# Antibody variants against an Arc-like DNA binding domain-containing protein

Target, an Arc-like DNA binding domain-containing protein: MSYLDTTELLQNQDTWKRSQVRLPNSLYQVVAKYAEDKSMSLNTAIIHLLDIGLVRETERIQSIRELKRALNEANAKMQALENQSE

Starting antibody Fv: VH: EVQLLESGGGLVQPGGSLRLSCAASGFTFSRSMMSWVRQAPGKGLEWVSSISMLGIVIYYADSVKGRFTISRDNSKNTLYLQMNSLRAEDTAVYYCARHILNLPRFYWYMPVWGQGTTVTVSS VL: QAVLTQPASLSASPGASASLTCTLRSGFSVGGYPIYWYQQKPGSPPQYLLRYDSDSDKQQGSGVPSRFSGSKDASANAGILLISGLQSEDEADYYCMILYNSREVFGGGTKLTVL

Structure prediction before any mutation:
């Protein structure tokens, strides 16, 4: 029986888009090690890291929005204090 | 039309197990973050679990960690919640919810909820 | 403490306005989160009312009357649901929600009574 990646058989890859990327060698080595340690193909590892990356990026952007809001509030308070001391 | 239909609720004894399903249609399921939210009788809404588009990132409420397992099958457009070691306090209506990614601003939005499925944990 | 705090109850007269608050805990800035609002009547699932992030980024739920609107009060660190022209059918529980790190975070809900 040929080994078939049951993850790929359980997913309908007919709808997947084919794309080609070039990775810096150091990034490639790290991703390849991740794939090996997790017993997955390089393609699967890239997809998993992208799913994680999208989640983390949404969280990062939210944190930046909070920081910008806090800075705007601090600036507004400084402006009000300066105006009072005239 | 975006639709979410939960099923699998029922009456179960404490310590028992149930598996909830949420069938999705009318949208690209694999582009959605999915979650389970519950409401105990006479109580407020409580988030239970969330799962990323491909199921790699998963979050659980502390009250259900180690007992509940969220999963998804994107080929069947279905979200699951396996509930083990059920307790009386797990009695609730369980809703699945969908959020999509706002691409210009990069945050999850546009929640859609199902109609709910009732879980009763009682001796 | 709770991330979102709502008063447990609020009463207002028919035809008046009600202002329902959803206060974020210290460490969260209301300006950084779209605030989602839900209405729930007894025996029914919650119904999406609206989302408010800013005047240029807001959404009314399908079929939700324009007398429901959202806003934010930065000095109180709170989202606000304003219901004008109150009708008896507006008597319900109202929940606010934010998405934080891919998690729905709900307030405890406000029971609005229309007297």
């Amino acid at each position: 029986m040929s080994y078939l990646d049951t993850t790929e058989l359980l997913q309908n890859q007919d709808t997947w888009k084919r794309s080609q990327v070039r990775l810096p060698n150091s990034l490639y080595q790290v991703v390849a090690k991740y794939a090996e340690d997790k017993s997955m193909s390089l393609n699967t590892a890239i997809i998993h890291l992208l799913d994680i990356g999208l989640v983390r990026e949404t969280e990062r952007i939210q944190s930046i929005r909070e920081l910008k809001r806090a800075l705007n509030e601090a600036n507004a308070k400084m402006q009000a204090l300066e105006n009072q001391s005239e | 039309e975006v639709q979410l239909l939960e099923s699998g609720g029922g009456l179960v004894q404490p310590g028992g197990s149930l598996r909830l399903s949420c069938a999705a249609s009318g949208f690209t399921f694999s582009r959605s973050m999915m979650s389970w939210v519950r409401q105990a009788p006479g109580k407020g809404l409580e988030w239970v679990s969330s799962i990323s588009m491909l199921g790699i990132v998963i979050y659980y409420a502390d009250s259900v960690k180690g007992r509940f397992t969220i999963s998804r099958d994107n080929s069947k457009n279905t979200l699951y919640l396996q509930m083990n070691s059920l307790r009386a306090e797990d009695t609730a209506v369980y809703y699945c919810a969908r959020h999509i990614l706002n691409l210009p601003r990069f945050y999850w939005y546009m929640p859609v909820w199902g109609q709910g499925t009732t879980v009763t944990v009682s001796s | 403490q709770a991330v979102l705090t709502q008063p447990a109850s609020l009463s207002a007269s028919p035809g008046a306005s009600a202002s329902l608050t959803c206060t974020l805990r210290s460490g969260f800035s209301v300006g950084g989160y779209p605030i989602y609002w839900y209405q729930q009547k007894p025996g029914s699932p919650p119904q999406y009312l609206l989302r408010y992030d800013s005047d240029s980024d807001k959404q009314q739920g399908s079929g939700v009357p324009s007398r429901f609107s959202g806003s934010k009060d930065a000095s109180a660190n709170a989202g606000i649901l304003l219901i004008s022209g109150l009708q008896s059918e507006d008597e319900a529980d109202y929940y606010c929600m934010i998405l934080y790190n891919s998690r729905e975070v709900f307030g405890g809900g406000t029971k609005l009574t229309v007297l």

The site is mostly helical, running from a largely nonpolar patch around target D51 to the charged R65, E66 and R69. The heavy chain (HC) covers the first region and the light chain (LC) the second. Antibody residues carry HC or LC and are numbered sequentially along each chain; unprefixed residues are the target's.

All structures and outcomes here are computed predictions, not measurements. Each step modifies the current lead, initially the starting Fv, and is compared with it.

## Step 1: LC D53I

In which direction does LC D53I push predicted binding?

Result: Downward. LC D53, in CDR-L2, forms a salt bridge with R65 that isoleucine cannot make. The variant cannot be placed reliably, so that explanation is tentative.

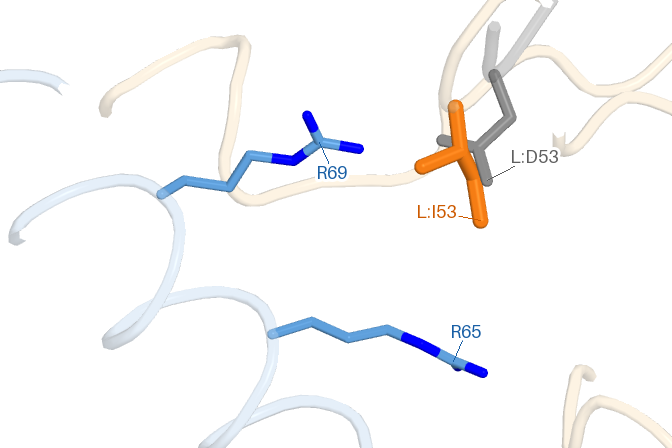
LC D53I near R65 and R69, with the old side chain gray, the new one orange and target residues blue. These views use one predicted model apiece and draw its polar contacts as dashes; some don't hold up in repeat predictions, and the text doesn't count them.

## Step 2: LC D53W

Is predicted binding tighter, looser or the same with LC D53W?

Result: About the same, so the aspartate stays. Tryptophan loses the salt bridge but lies against R65, and its broad ring may compensate. Nearby backbone hydrogen bonds also rearrange.

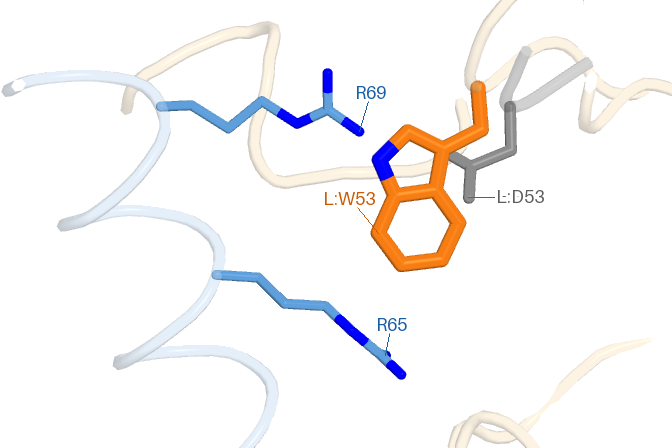
LC D53W beside R65 and R69.

## Step 3: HC G55D and LC G27L

What's the predicted binding verdict on HC G55D with LC G27L?

Result: Unfavorable: weaker binding. HC G55 in CDR-H2 grazes D51, and LC G27 in CDR-L1 grazes E66. An aspartate might repel D51, but the variant has no dependable pose and neither change is isolated.

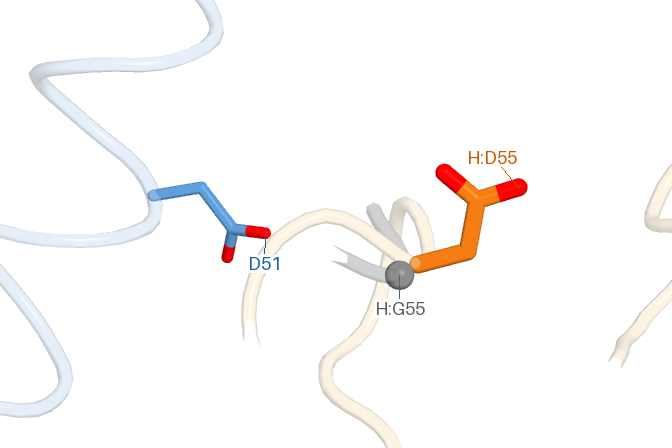
HC G55D near D51, with the variant laid onto the earlier design's pose.

## Step 4: LC S102T

Is predicted binding increased, decreased or unchanged by LC S102T?

Result: Essentially unchanged, so the serine stays. This CDR-L3 residue only brushes V55 and E59. Threonine also skims T58, and a backbone hydrogen bond appears between LC G31 and R69, without evident benefit.

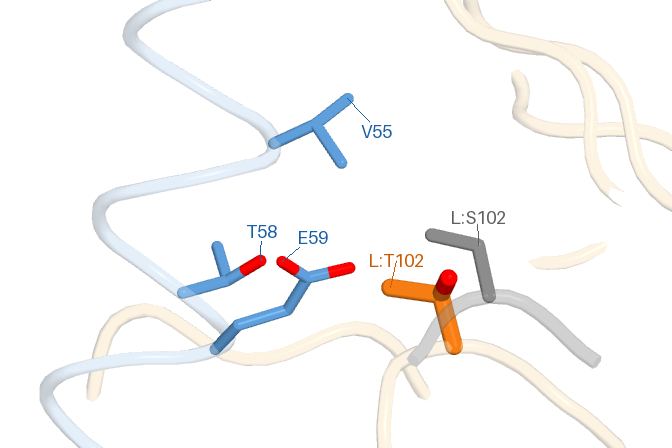
LC S102T beside V55, T58 and E59.

## Step 5: LC N101R

Which way does LC N101R move predicted binding?

Result: Nowhere much, and the current lead stands. The CDR-L3 asparagine rests against E59. Arginine could in principle pair with that acid, but the pose shifts and it only grazes E59 and S63.

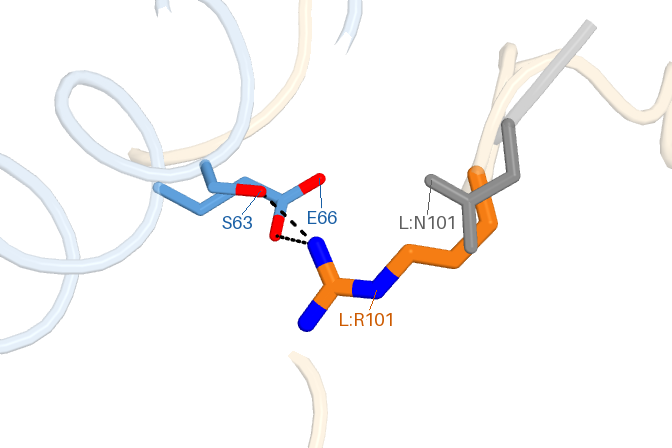
LC N101R near S63 and E66, with the old binder laid onto the new pose.

## Step 6: HC L54F

Does HC L54F give tighter, looser or the same predicted binding?

Result: Tighter, and this becomes the current lead. Both residues sit against I47 and D51 and hydrogen-bond to D51 through the backbone, but the larger ring may cover the patch better. The pose also shifts, adding backbone hydrogen bonds from HC G55 to D51 and LC G31 to R69.

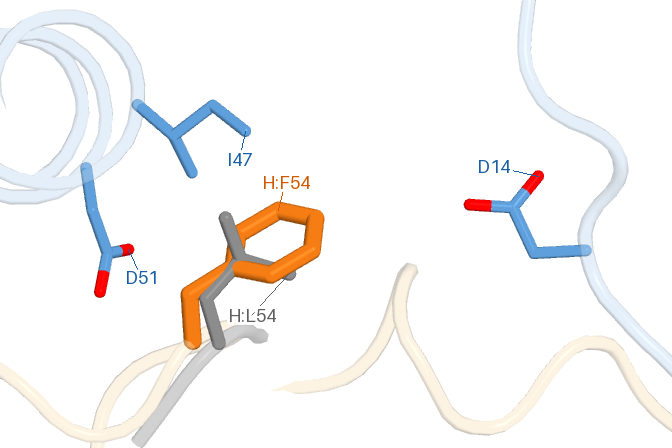
HC L54F beside D14, I47 and D51.

## Step 7: LC G32A and LC Y100R

What's the verdict on LC G32A with LC Y100R?

Result: Favorable: stronger predicted binding, and both carry forward. Where the CDR-L1 glycine makes only glancing contact, alanine nestles against R65, E66 and R69, with backbone hydrogen bonds to Q62 and R65. LC Y100 has no lasting partner, whereas arginine forms a salt bridge with E66. Either change could explain the gain, which comes despite LC K72 approaching the like-charged R65.

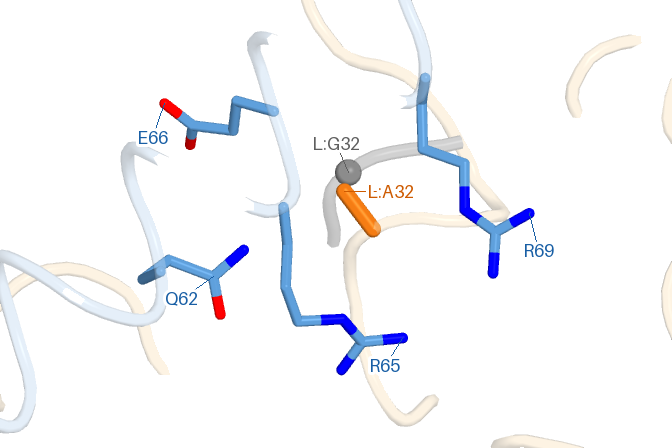
LC G32A among Q62, R65, E66 and R69.

## Step 8: HC R105I and LC D53Y

Do HC R105I and LC D53Y leave predicted binding increased, decreased or unchanged?

Result: Decreased. HC position 105, in CDR-H3, remains marginal. Tyrosine gives up the R65 salt bridge without the close contact tryptophan makes, a plausible but unisolated cause. The LC G31 hydrogen bond to R65 and the HC T28 contact with D14 also disappear.

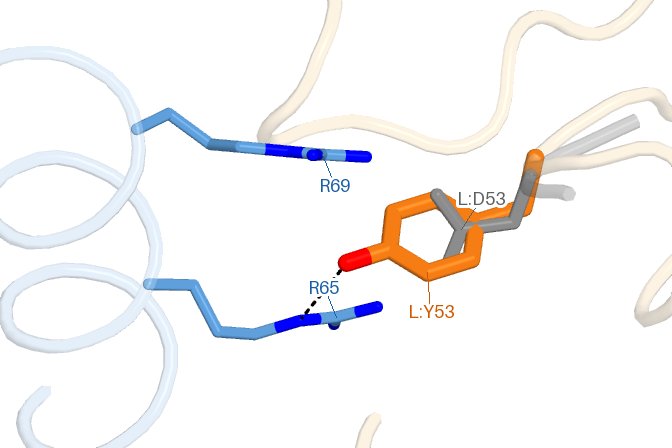
LC D53Y near R65 and R69.

## Step 9: HC I56V and HC F106E

In which direction do HC I56V and HC F106E push predicted binding?

Result: Nowhere; it roughly stays put, and neither is kept. Valine preserves the contacts with H48, D51 and I52. Glutamate trades the CDR-H3 ring's contacts with target L54, E57, T58 and I61 for a salt bridge to R65. HC M53 leaves target L54, but HC L101 settles there and HC L103 meets T58, perhaps compensating.

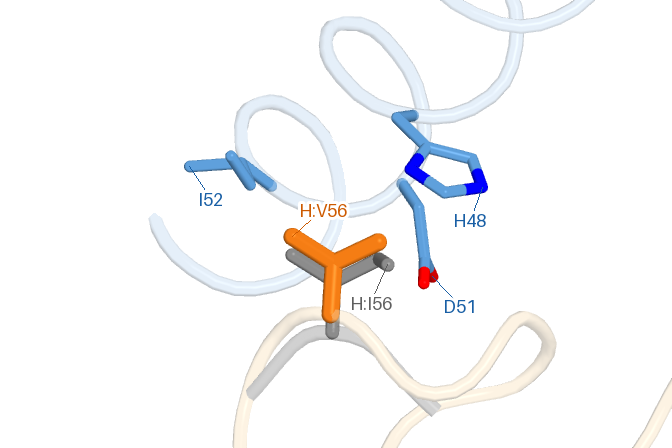
HC I56V beside H48, D51 and I52.

## Step 10: HC I56L and LC N101F

Is predicted binding tighter, looser or the same with HC I56L and LC N101F?

Result: Tighter, and both join the current lead. Leucine keeps isoleucine's partners, H48, D51 and I52. Phenylalanine retains E59 and extends to Q62, plausibly covering the nonpolar stems of both. The credit cannot be divided between the changes.

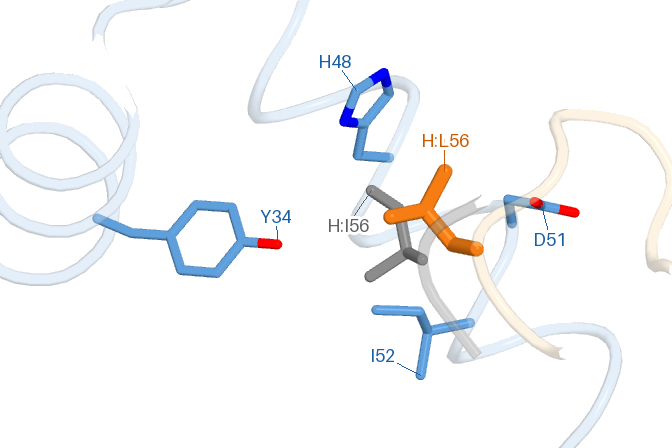
HC I56L with target Y34, H48, D51 and I52.

## Step 11: LC R100Y and LC F101R

What's the binding verdict on LC R100Y with LC F101R?

Result: Unfavorable: weaker predicted binding. The E66 salt bridge and the ring's contacts with E59 and Q62 vanish, and neither replacement finds a stable partner. HC L56 also loosens against D51. A new hydrogen bond from LC S102 to E59 apparently cannot make up the difference.

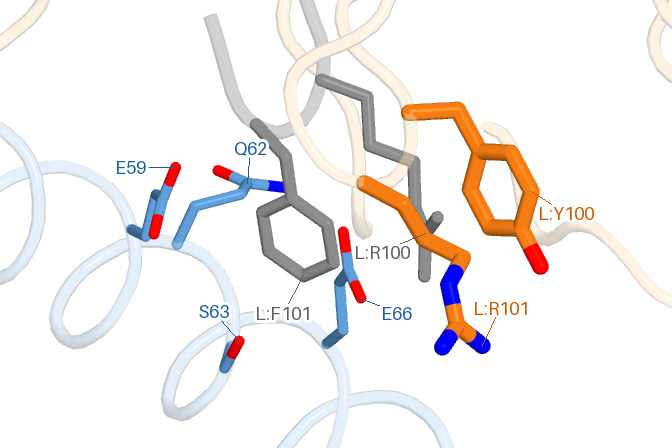
LC F101R and LC R100Y near E59, Q62, S63 and E66.

## Step 12: HC F54G and LC F101Y

Is predicted binding increased, decreased or unchanged by HC F54G with LC F101Y?

Result: Greatly decreased. Glycine keeps its backbone hydrogen bond to D51 but has no side chain to cover I47 and D51. HC M53 and HC L56 also lose contacts with D51, as does HC T28 with D14. Tyrosine preserves its predecessor's contacts and adds a hydrogen bond to E66, making the glycine the likelier cause, though it is not tested alone.

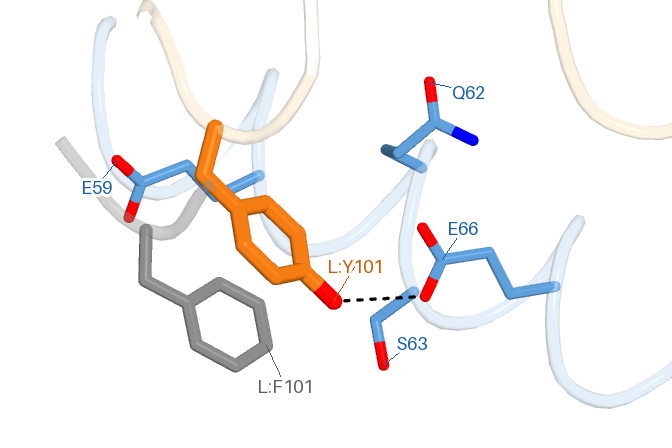
LC F101Y beside E59, Q62, S63 and E66.

## Step 13: LC G31Q and LC S102I

Which way do LC G31Q and LC S102I move predicted binding?

Result: Downward. Glutamine keeps the backbone hydrogen bonds to R65 and R69 and leans against R69. Isoleucine loses only a faint touch on E59, while HC W108 gains contact with T58. These contacts do not explain the decline.

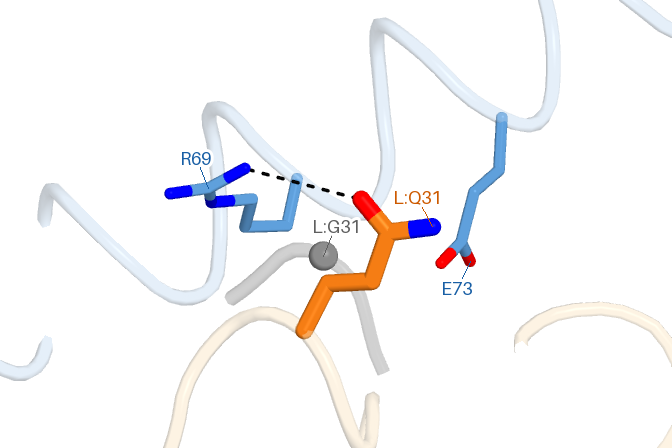
LC G31Q near R69 and E73.

## Step 14: HC R105K

Does HC R105K give tighter, looser or the same predicted binding?

Result: About the same, so the arginine stays. Both side chains are positive and merely skim I61, so the swap probably has little to disturb.

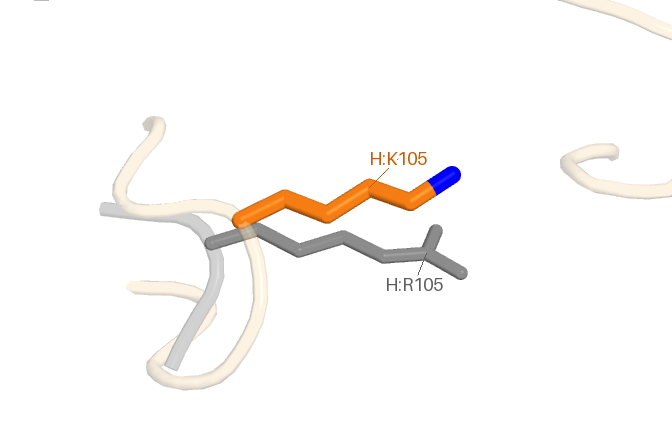
HC R105K, with no target residue close enough to be drawn.

## Step 15: HC F54Y

What's the predicted binding verdict on HC F54Y?

Result: Indifferent: no real change, and phenylalanine stays. Tyrosine likewise covers I47 and D51 and keeps the backbone hydrogen bond, suggesting that the ring matters and the hydroxyl adds little.

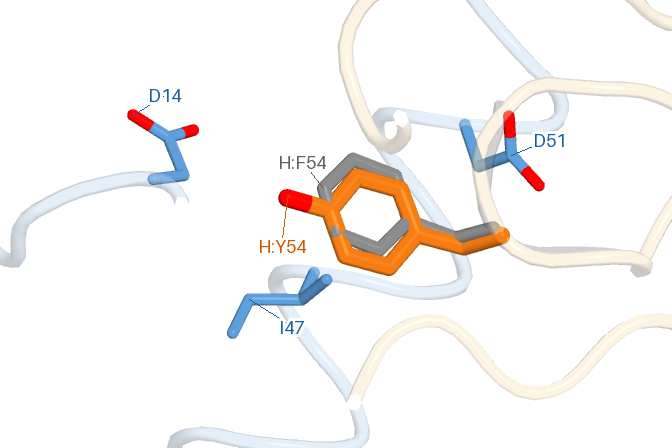
HC F54Y beside D14, I47 and D51.

## Step 16: HC G55H and LC F101R

Do HC G55H and LC F101R leave predicted binding increased, decreased or unchanged?

Result: Decreased. Histidine retains the backbone hydrogen bond to D51, and HC W108 gains contact with T58. Arginine exchanges the ring's contacts with E59 and Q62 for a hydrogen bond to S63 and a salt bridge with E66. Losing the ring, or glycine's backbone freedom, may outweigh these additions.

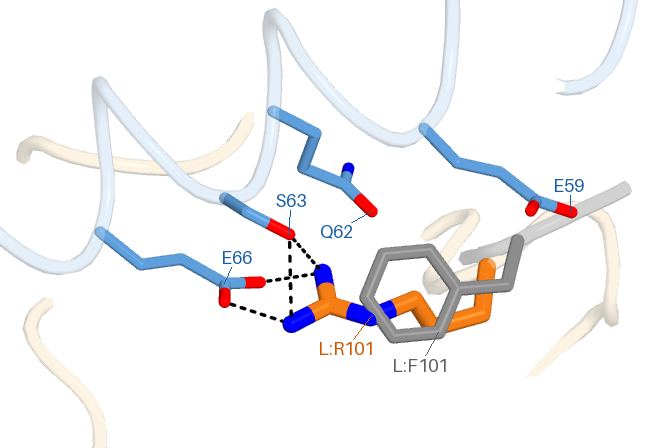
LC F101R near E59, Q62, S63 and E66.

## The best design

The step 10 design ranks highest, carrying HC L54F, HC I56L, LC G32A, LC Y100R and LC N101F. Its predicted binding is far better than the starting Fv's, with moderate confidence in the modelled interface.

Final sequence: VH: EVQLLESGGGLVQPGGSLRLSCAASGFTFSRSMMSWVRQAPGKGLEWVSSISMFGLVIYYADSVKGRFTISRDNSKNTLYLQMNSLRAEDTAVYYCARHILNLPRFYWYMPVWGQGTTVTVSS VL: QAVLTQPASLSASPGASASLTCTLRSGFSVGAYPIYWYQQKPGSPPQYLLRYDSDSDKQQGSGVPSRFSGSKDASANAGILLISGLQSEDEADYYCMILRFSREVFGGGTKLTVL

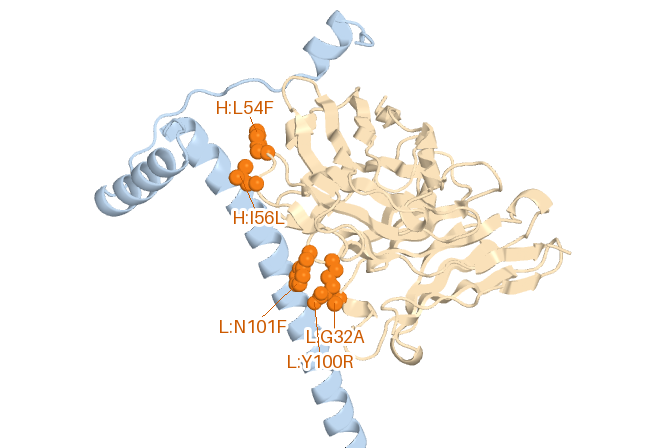
The final complex, with the target pale blue, the binder pale orange and side chains that differ from the start as orange spheres.

## What this target wants

Around D51, the predictions favor a CDR-H2 loop offering backbone hydrogen bonds, an aromatic ring at HC 54 against I47, and an aliphatic side chain at HC 56 against H48 and I52.

Toward the charged end, they favor alanine at LC 32, arginine at LC 100 for E66 and phenylalanine at LC 101 over E59 and Q62, though the evidence for each comes from paired changes. LC 53 fares best engaging R65, through aspartate's charge or tryptophan's broad ring.

The predictions caution against stripping the HC 54 side chain, losing that R65 contact, trading the LC 101 ring for arginine, or replacing the glycines at HC 55, LC 27 and LC 31, again mostly on paired evidence. Extra polar contacts alone do not ensure stronger predicted binding.